# Side-chain swaps in a minibinder against a BLUF blue-light sensor

The starting design is a 65-residue minibinder with a long N-terminal loop and two helices. It lies against the C-terminal helical region of its target, a BLUF (sensor of blue light using FAD) protein from Alphaproteobacteria. All structures and binding effects here are computed predictions, not experimental findings.

Target sequence: MLYHLLYISELKGDAPLDMDAIVQSSRDYNKEHHITGALWFDGTTFVQMLEGDRVALTAVLARIMRSNSHHKFELVFFEPAPERIFSDWSMAYYHASKDEQDIVKKFATDGTFKPRQMSAQSLVTFMRYLEMARHVSTANSI

Starting binder: VPDGERNPGELSDTPLSPARIRYLERQARKFLADIKRNNGSPEDYAIHDAFMDLFAKKVAATLAQ

Folding the sequences together gives this model.
């Protein structure tokens, strides 16, 4: 039975992270365990959605919560899901920066995206439309 | 390059295929129906509208080719 979870957290400290290494490690683990998902990061805040088997997701969540790279962890939901949103992705990575990730400003109200103030429904809406925007932005495939 | 290896937030000048247009239209309609069914907030509709604006611009660019 398919489950999904969404959590919010914040980067701990000021030291730069090697996000490419973190994303690649997550992709390798998720692929092995049939987990799909997306990670959004704006330099301070993480929003992550994961999809898969309930037992596998529980193990991943435990590893995420033990990581020293972030704090202020908030589990928004962990529940059954009817379908995968990120079926093509062991981990889709969305890095928002001042210039690269202006998409959030275009999708959400003008520069007022505050994920901790959003409902669970609105966070799912945001994550769904991030994936949809990928299909507009990338080279054509089916 | 597989779709999963690019930065998803980068915009491309590549035209949308007819199949991609149909897929995106269907998914956007489904998500809007979900927003309505769940008594969505103004923020949900704003996210949908922002996507539709991005999509319409890309479709127009595709048809201009």
């Amino acid at each position: 039975m398919l489950y999904h979870l969404l959590y919010i957290s914040e980067l701990k400290g000021d030291a730069p992270l090697d996000m490419d290494a973190i994303v690649q490690s997550s992709r390798d683990y998720n692929k092995e365990h049939h987990i799909t998902g997306a990670l959004w990061f704006d330099g301070t805040t993480f929003v992550q959605m994961l999809e898969g088997d309930r037992v596998a997701l529980t193990a991943v969540l435990a590893r995420i919560m033990r990581s020293n790279s972030h704090h202020k962890f908030e589990l928004v939901f962990f529940e059954p899901a009817p379908e995968r949103i990120f079926s093509d992705w062991s981990m889709a990575y969305y890095h928002a920066s001042k210039d690269e990730q202006d998409i959030v400003k275009k999708f959400a109200t003008d520069g007022t995206f505050k994920p901790r103030q959003m409902s669970a429904q609105s966070l799912v809406t945001f994550m769904r439309y991030l994936e949809m925007a990928r299909h507009v932005s990338t080279a054509n495939s089916i | 390059v597989p779709d999963g290896e690019r930065n998803p937030g980068e915009l491309s000048d590549t035209p949308l295929s007819p199949a991609r247009i149909r897929y995106l239209e269907r998914q956007a309609r489904k998500f809007l129906a979900d927003i309505k069914r769940n008594n969505g907030s103004p923020e949900d509709y704003a996210i949908h509208d922002a996507f539709m604006d991005l999509f319409a611009k890309k479709v127009a660019a595709t048809l201009a080719q």

The binder's helix 1 runs along target R128, M132 and H135, helix 2 covers target F107 and S122 through V136, and the loop reaches target W89 and Y94. Swaps always name binder residues, and their contact partners belong to the target. Each trial modifies the best design so far and is compared with it.

Trial 1. P8→N + F31→E + S41→L. Loop residue P8 rests on target W89, Y94 and R134, helix 1's F31 on R128, Y129 and M132, and S41 hydrogen-bonds to S122. The predicted verdict is a large loss. No reliable pose emerges. Polar groups replacing two nonpolar rings could be responsible, as could the missing serine hydroxyl.

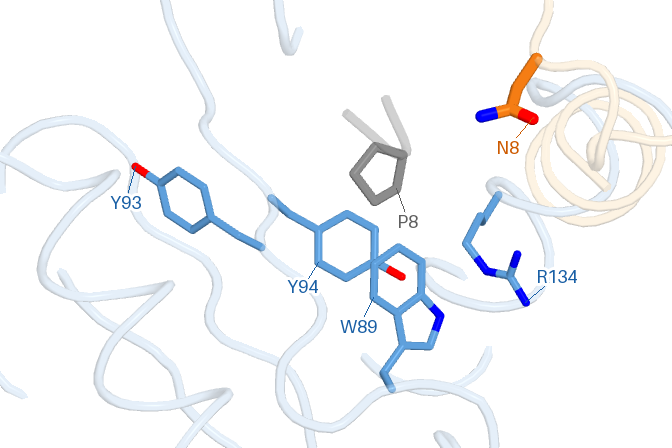
P8→N on the earlier pose near target W89, Y94 and R134, with the old side chain gray, the new one orange and target residues blue. These views use one predicted model apiece and draw its polar contacts as dashes; the text goes by what most predictions agree on, which may be fewer bonds.

Trial 2. G40→D + I47→T + L54→M. G40 grazes target Q121. In helix 2, I47 sits against target F107, T125, F126 and Y129, and L54 against V136. These swaps are predicted to strongly disfavor binding, and the binder finds no dependable placement. Threonine may be too small and polar for that aromatic patch, although its effect is not isolated.

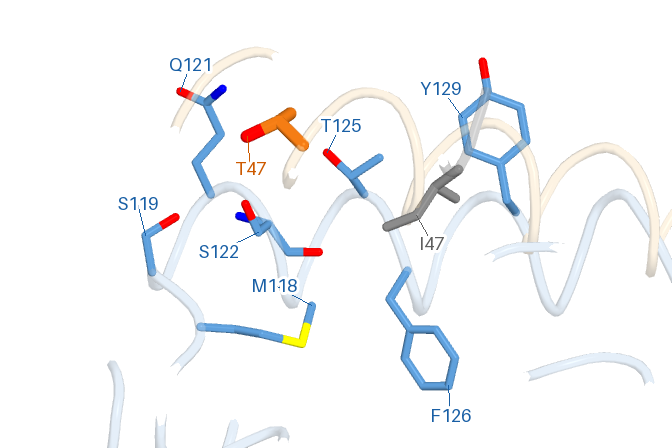
I47→T on the earlier pose, with target T125, F126 and Y129.

Trial 3. D34→E + I35→Q + K58→M. D34 forms a salt bridge with target R128, I35 brushes T125 and Y129, and K58 leans on V136. The modelled complex forms far less readily, with no trustworthy pose. Glutamate keeps the charge and the other original contacts are modest, so the contacts do not explain so large a drop.

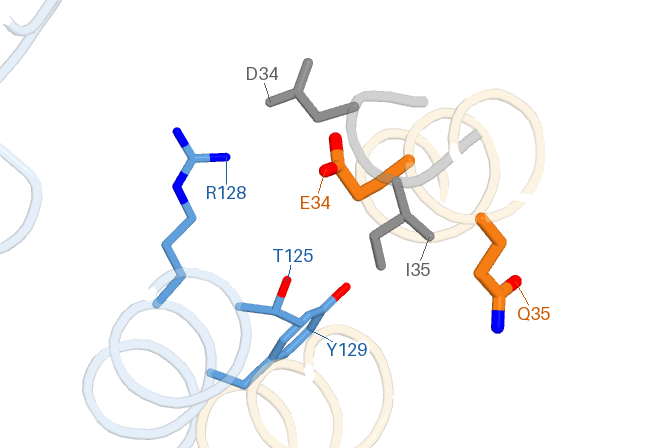
I35→Q and D34→E on the earlier pose, with target T125, R128 and Y129.

Trial 4. P8→R + R20→E + D44→R. P8 lies on the target's W89 patch, R20 hydrogen-bonds to the H135 backbone and S141, and D44 to Q121, S122 and T125. The combination appears to compromise predicted binding severely, leaving the pose unresolved. Both charge reversals probably break hydrogen bonds, since glutamate cannot donate like arginine and arginine cannot accept like aspartate.

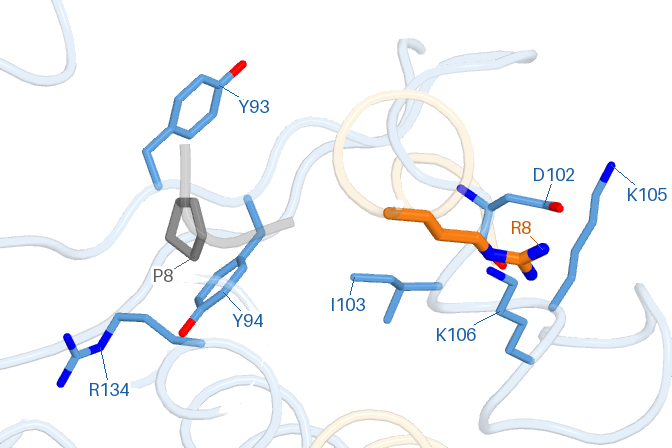
P8→R on the earlier pose, with target Y93, Y94 and R134.

Trial 5. V1→M + L11→S + Q27→R. In the loop, V1 has no lasting contact and L11 lies on target S137. Helix 1's Q27 rests on M132. The change is predicted to stabilize binding, and all three swaps are carried forward. The pose shifts, and binder R27 keeps the M132 contact while pairing with target E131. M1 and S11 only skim the target. Binder E5 gains a salt bridge to the target's own R27, although P8 leaves Y94 and R134. The new charge pairs plausibly account for the gain.

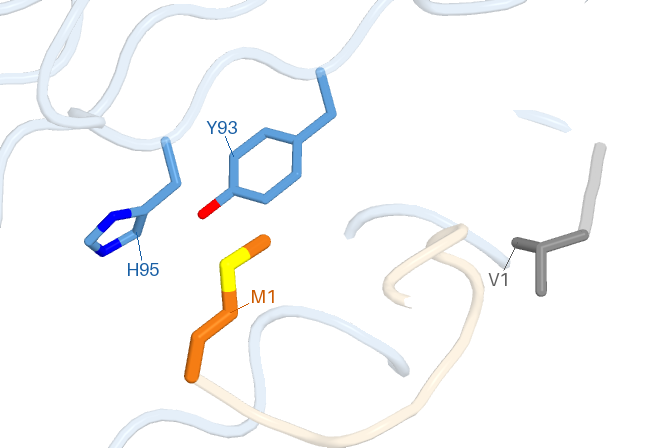
V1→M near target Y93 and H95, with the old binder laid onto the new pose.

Trial 6. E10→K + E43→P + F51→L. E10 grazes target T138 and A139. In helix 2, E43 touches M118 and hydrogen-bonds to S122, while F51 fits among Y129, M132, A133 and V136. The prediction is a large loss, without a credible pose. Leucine may underfill the space that phenylalanine occupies, and proline may alter the start of the helix.

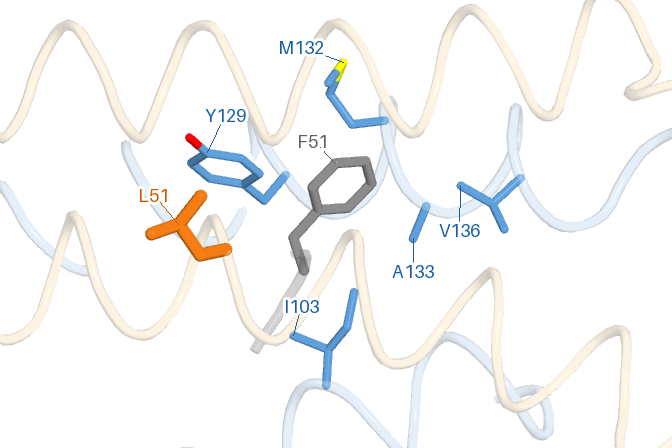
F51→L on the earlier pose, with target Y129, M132, A133 and V136.

Trial 7. E10→Q + R27→M + I47→M. E10 is peripheral, binder R27 meets target E131 and M132, and I47 occupies the aromatic patch. The swaps have a roughly neutral influence on predicted binding and are not kept. In a shifted pose, M27 retains M132 without the salt bridge, and M47 retains F107, T125 and F126 but not Y129. Binder K30 newly pairs with target E83. Methionine probably preserves enough nonpolar contact at both sites, and the E131 bridge seems dispensable.

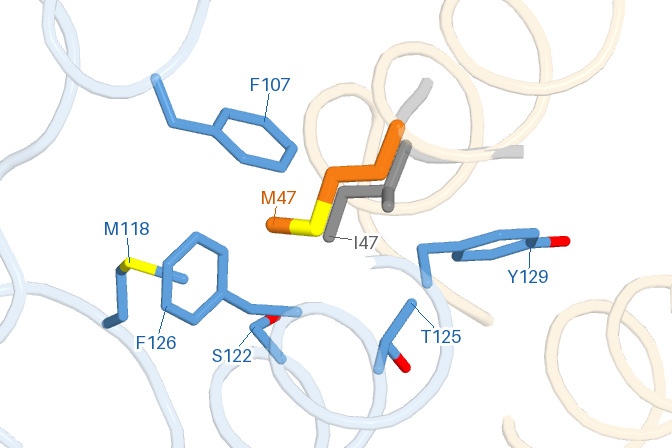
I47→M with target F107, T125, F126 and Y129.

Trial 8. E10→D + R27→Y + H48→W. E10 lies beside target T138, binder R27 engages E131 and M132, and helix 2's H48 both rests on Y129 and hydrogen-bonds to it. The complex is predicted to form much less readily, and no pose is convincing. The bulky new rings may crowd the interface, and tryptophan may not reproduce histidine's hydrogen bond.

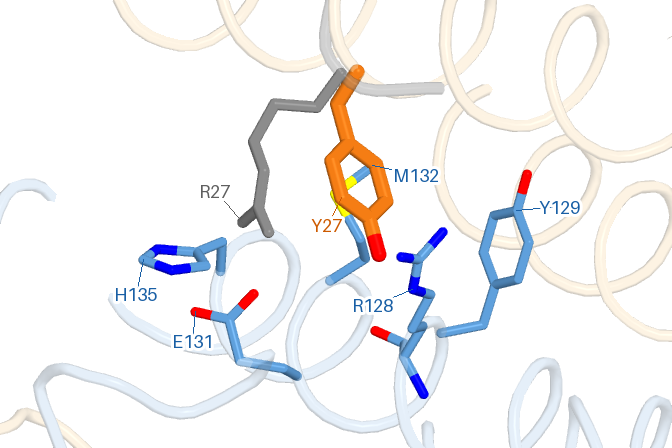
R27→Y on the earlier pose, with target E131, M132 and H135.

Trial 9. I35→M + N38→Q + D44→S. I35 contacts target T125, N38 brushes Q121, and D44 hydrogen-bonds to Q121, S122 and T125. Modelled binding appears badly compromised, with no settled placement. The helix 1 swaps are chemically mild, which casts suspicion on serine, a shorter, uncharged side chain unlikely to sustain aspartate's network.

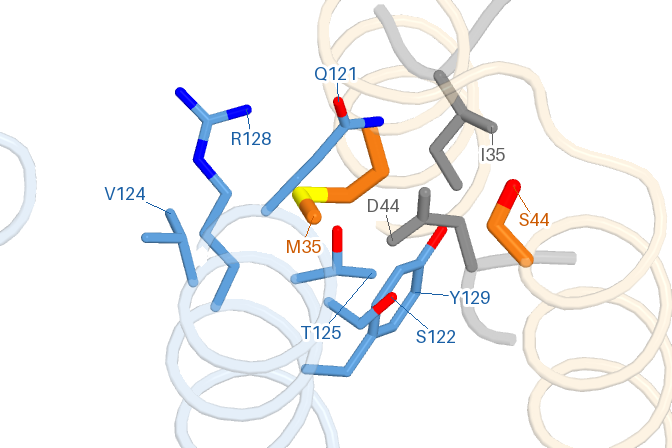
D44→S and I35→M on the earlier pose, with target Q121, S122 and T125.

Trial 10. D3→R + Y23→W + E43→L. D3 grazes target D20, helix 1's Y23 now has no persistent partner, and E43 meets M118 and S122. The computed verdict is stabilizing, and this becomes the best design so far. The pose shifts as W23 settles on target H135, while L43 keeps M118 and gives up S122. R3 makes no steady contact. In the loop, N7 gains a hydrogen bond to target R27, and P8 gains A92 and Y94. A larger ring on histidine and a nonpolar partner for methionine may both help, but neither is tested alone.

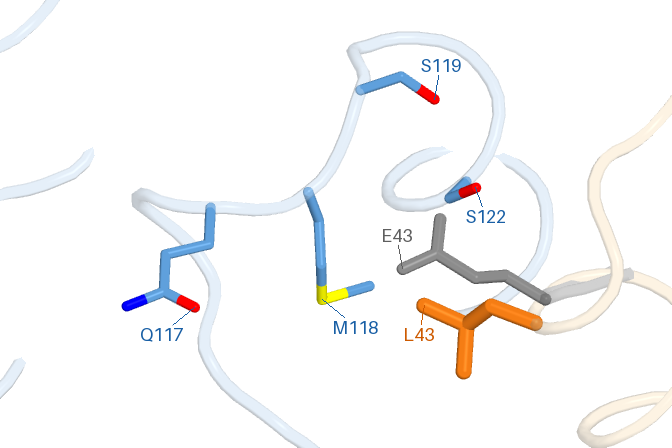
E43→L with target M118 and S122.

Trial 11. E5→D + R6→F + D13→N. All lie in the loop, where E5 pairs with target R27 and hydrogen-bonds to the S90 and M91 backbone, R6 skims R27 and W89, and D13 is free. The predicted verdict is neutral, so the swaps are dropped. The pose shifts, D5 preserves glutamate's contacts, and F6 spreads over target W89, A92, Y94 and R134. Binder P8, L24 and I35 lose contacts, which may offset the ring's contribution.

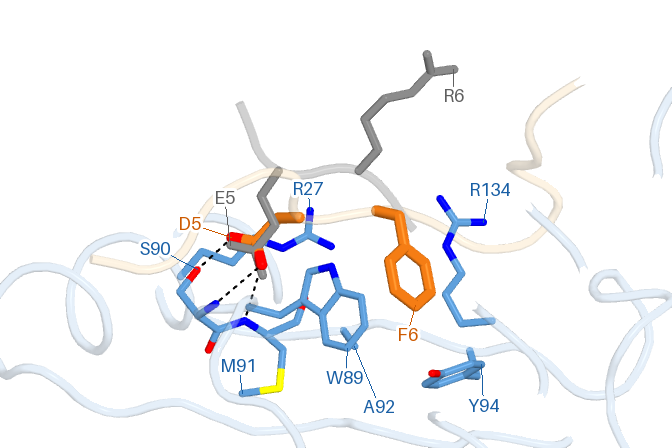
E5→D and R6→F with target R27, W89, S90, M91 and Y94.

Trial 12. R6→W + P8→A + D44→N. R6 is marginal, P8 nestles against target W89, A92, Y94 and R134, and D44 holds Q121, S122 and T125. Together the swaps heavily disfavor predicted binding, and the pose is indeterminate. Asparagine retains aspartate's shape but trades an acceptor for a donor and loses the charge, which may upset the network. Losing proline could also loosen the loop.

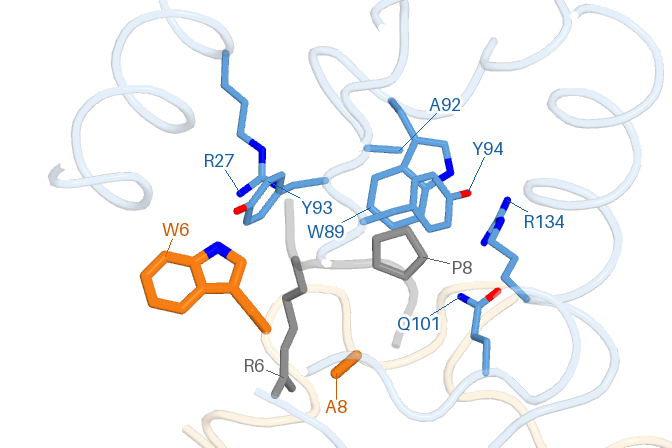
R6→W and P8→A on the earlier pose, with target W89, A92, Y94 and R134.

Trial 13. A28→G + D34→E + L43→Y. Helix 1's A28 lightly touches target Y129 and M132, D34 pairs with R128, and L43 rests on M118. The modelled complex forms less readily, so the swaps are not adopted. Each new residue keeps the same partners, leaving the decline unexplained by contacts. Glycine may destabilize the helix. Alternatively, D34→E, also present in trial 3, may fit less well.

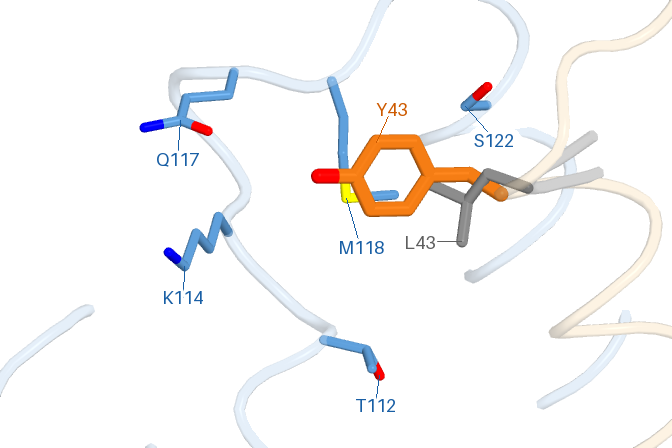
L43→Y with target Q117, M118 and S122.

Trial 14. R6→F + K58→R + A61→K. R6 brushes target R27 and W89. Late in helix 2, K58 lies on V136 and A61 has no regular partner. The set appears neutral for predicted binding and is not retained. F6 contacts target A92, Y94 and R134, and R58 adds a hydrogen bond to the V136 backbone. However, binder P8 loses W89 and A92, and N7 loses its hydrogen bond. As in trial 11, phenylalanine seems to compete with P8 for one surface.

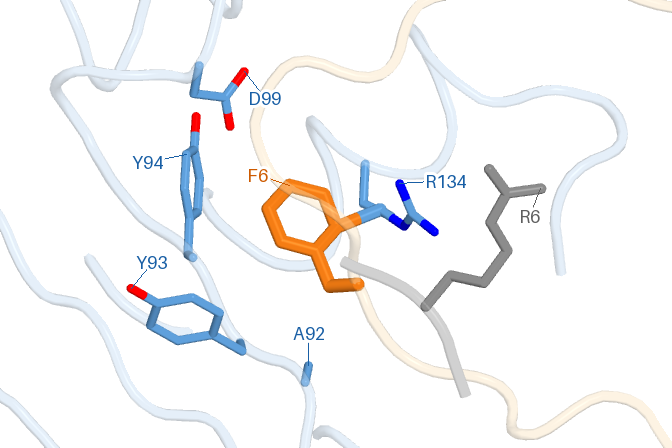
R6→F with target A92, Y94 and R134, the old binder laid onto the new pose.

Trial 15. E5→D + R6→P + N7→D. E5 grips target R27 and W89 through M91, R6 makes only glancing contact, and N7 hydrogen-bonds to R27 and touches Y93. The computed effect on binding is neutral, and the best design so far stands. D5 merely rests on target R27, P6 grazes T138, and D7 disengages. Because these losses cost so little, the loop's polar contacts are probably secondary.

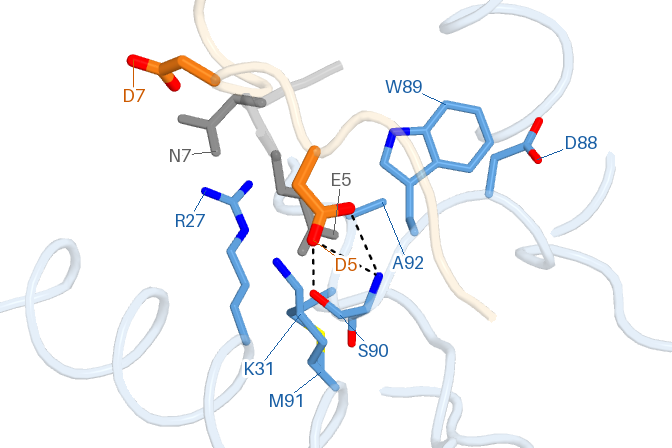
E5→D and N7→D with target R27, W89, S90 and M91.

Trial 16. R20→T + D44→N + I47→Q. R20 hydrogen-bonds to the target's H135 backbone, D44 to Q121, S122 and T125, and I47 fills the patch around F107 and F126. The prediction is a large loss, with no well-defined pose. Glutamine brings an amide into nonpolar surroundings, threonine is probably too short to replace arginine, and asparagine may again disturb the hydrogen bonds.

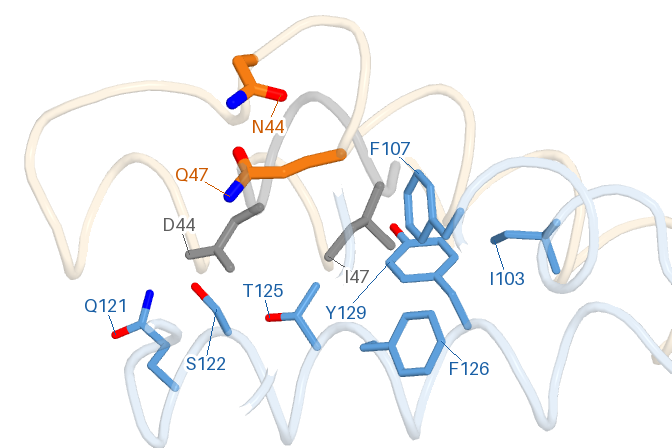
I47→Q and D44→N on the earlier pose, with target F107, S122, T125 and F126.

The best design overall comes from trial 10 and carries V1→M + D3→R + L11→S + Y23→W + Q27→R + E43→L. Its interface is modelled with confidence, and it is predicted to bind far better than the start. Binder R27 still rests on target M132, though its E131 salt bridge no longer appears.

Final binder: MPRGERNPGESSDTPLSPARIRWLERRARKFLADIKRNNGSPLDYAIHDAFMDLFAKKVAATLAQ

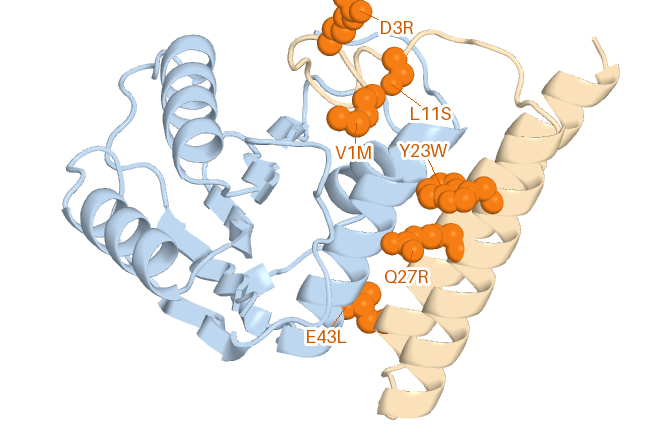
The final complex, with the target pale blue, the binder pale orange and side chains that differ from the start as orange spheres.

Because swaps come in groups, the lessons for individual positions are inferences. The predictions favor a nonpolar core of binder F31, I47 and F51 over target F107, F126, Y129 and M132, with methionine tolerated at 47. Around it they favor D44 against target Q121, S122 and T125, H48 against Y129, D34 against R128, and R20 against the H135 backbone. Every variant that replaces D44 or the loop's P8 fares far worse. At the edges, the preferred design has tryptophan at 23 for target H135, leucine at 43 for M118, and a long side chain at 27 for M132.

The predictions argue against polar or smaller residues in the core, against losing the carboxylate at 44 or the proline at 8, and against combining bulky aromatics at 27 and 48. Extra contacts from the loop or the end of helix 2 bring no predicted benefit when existing ones are lost in exchange.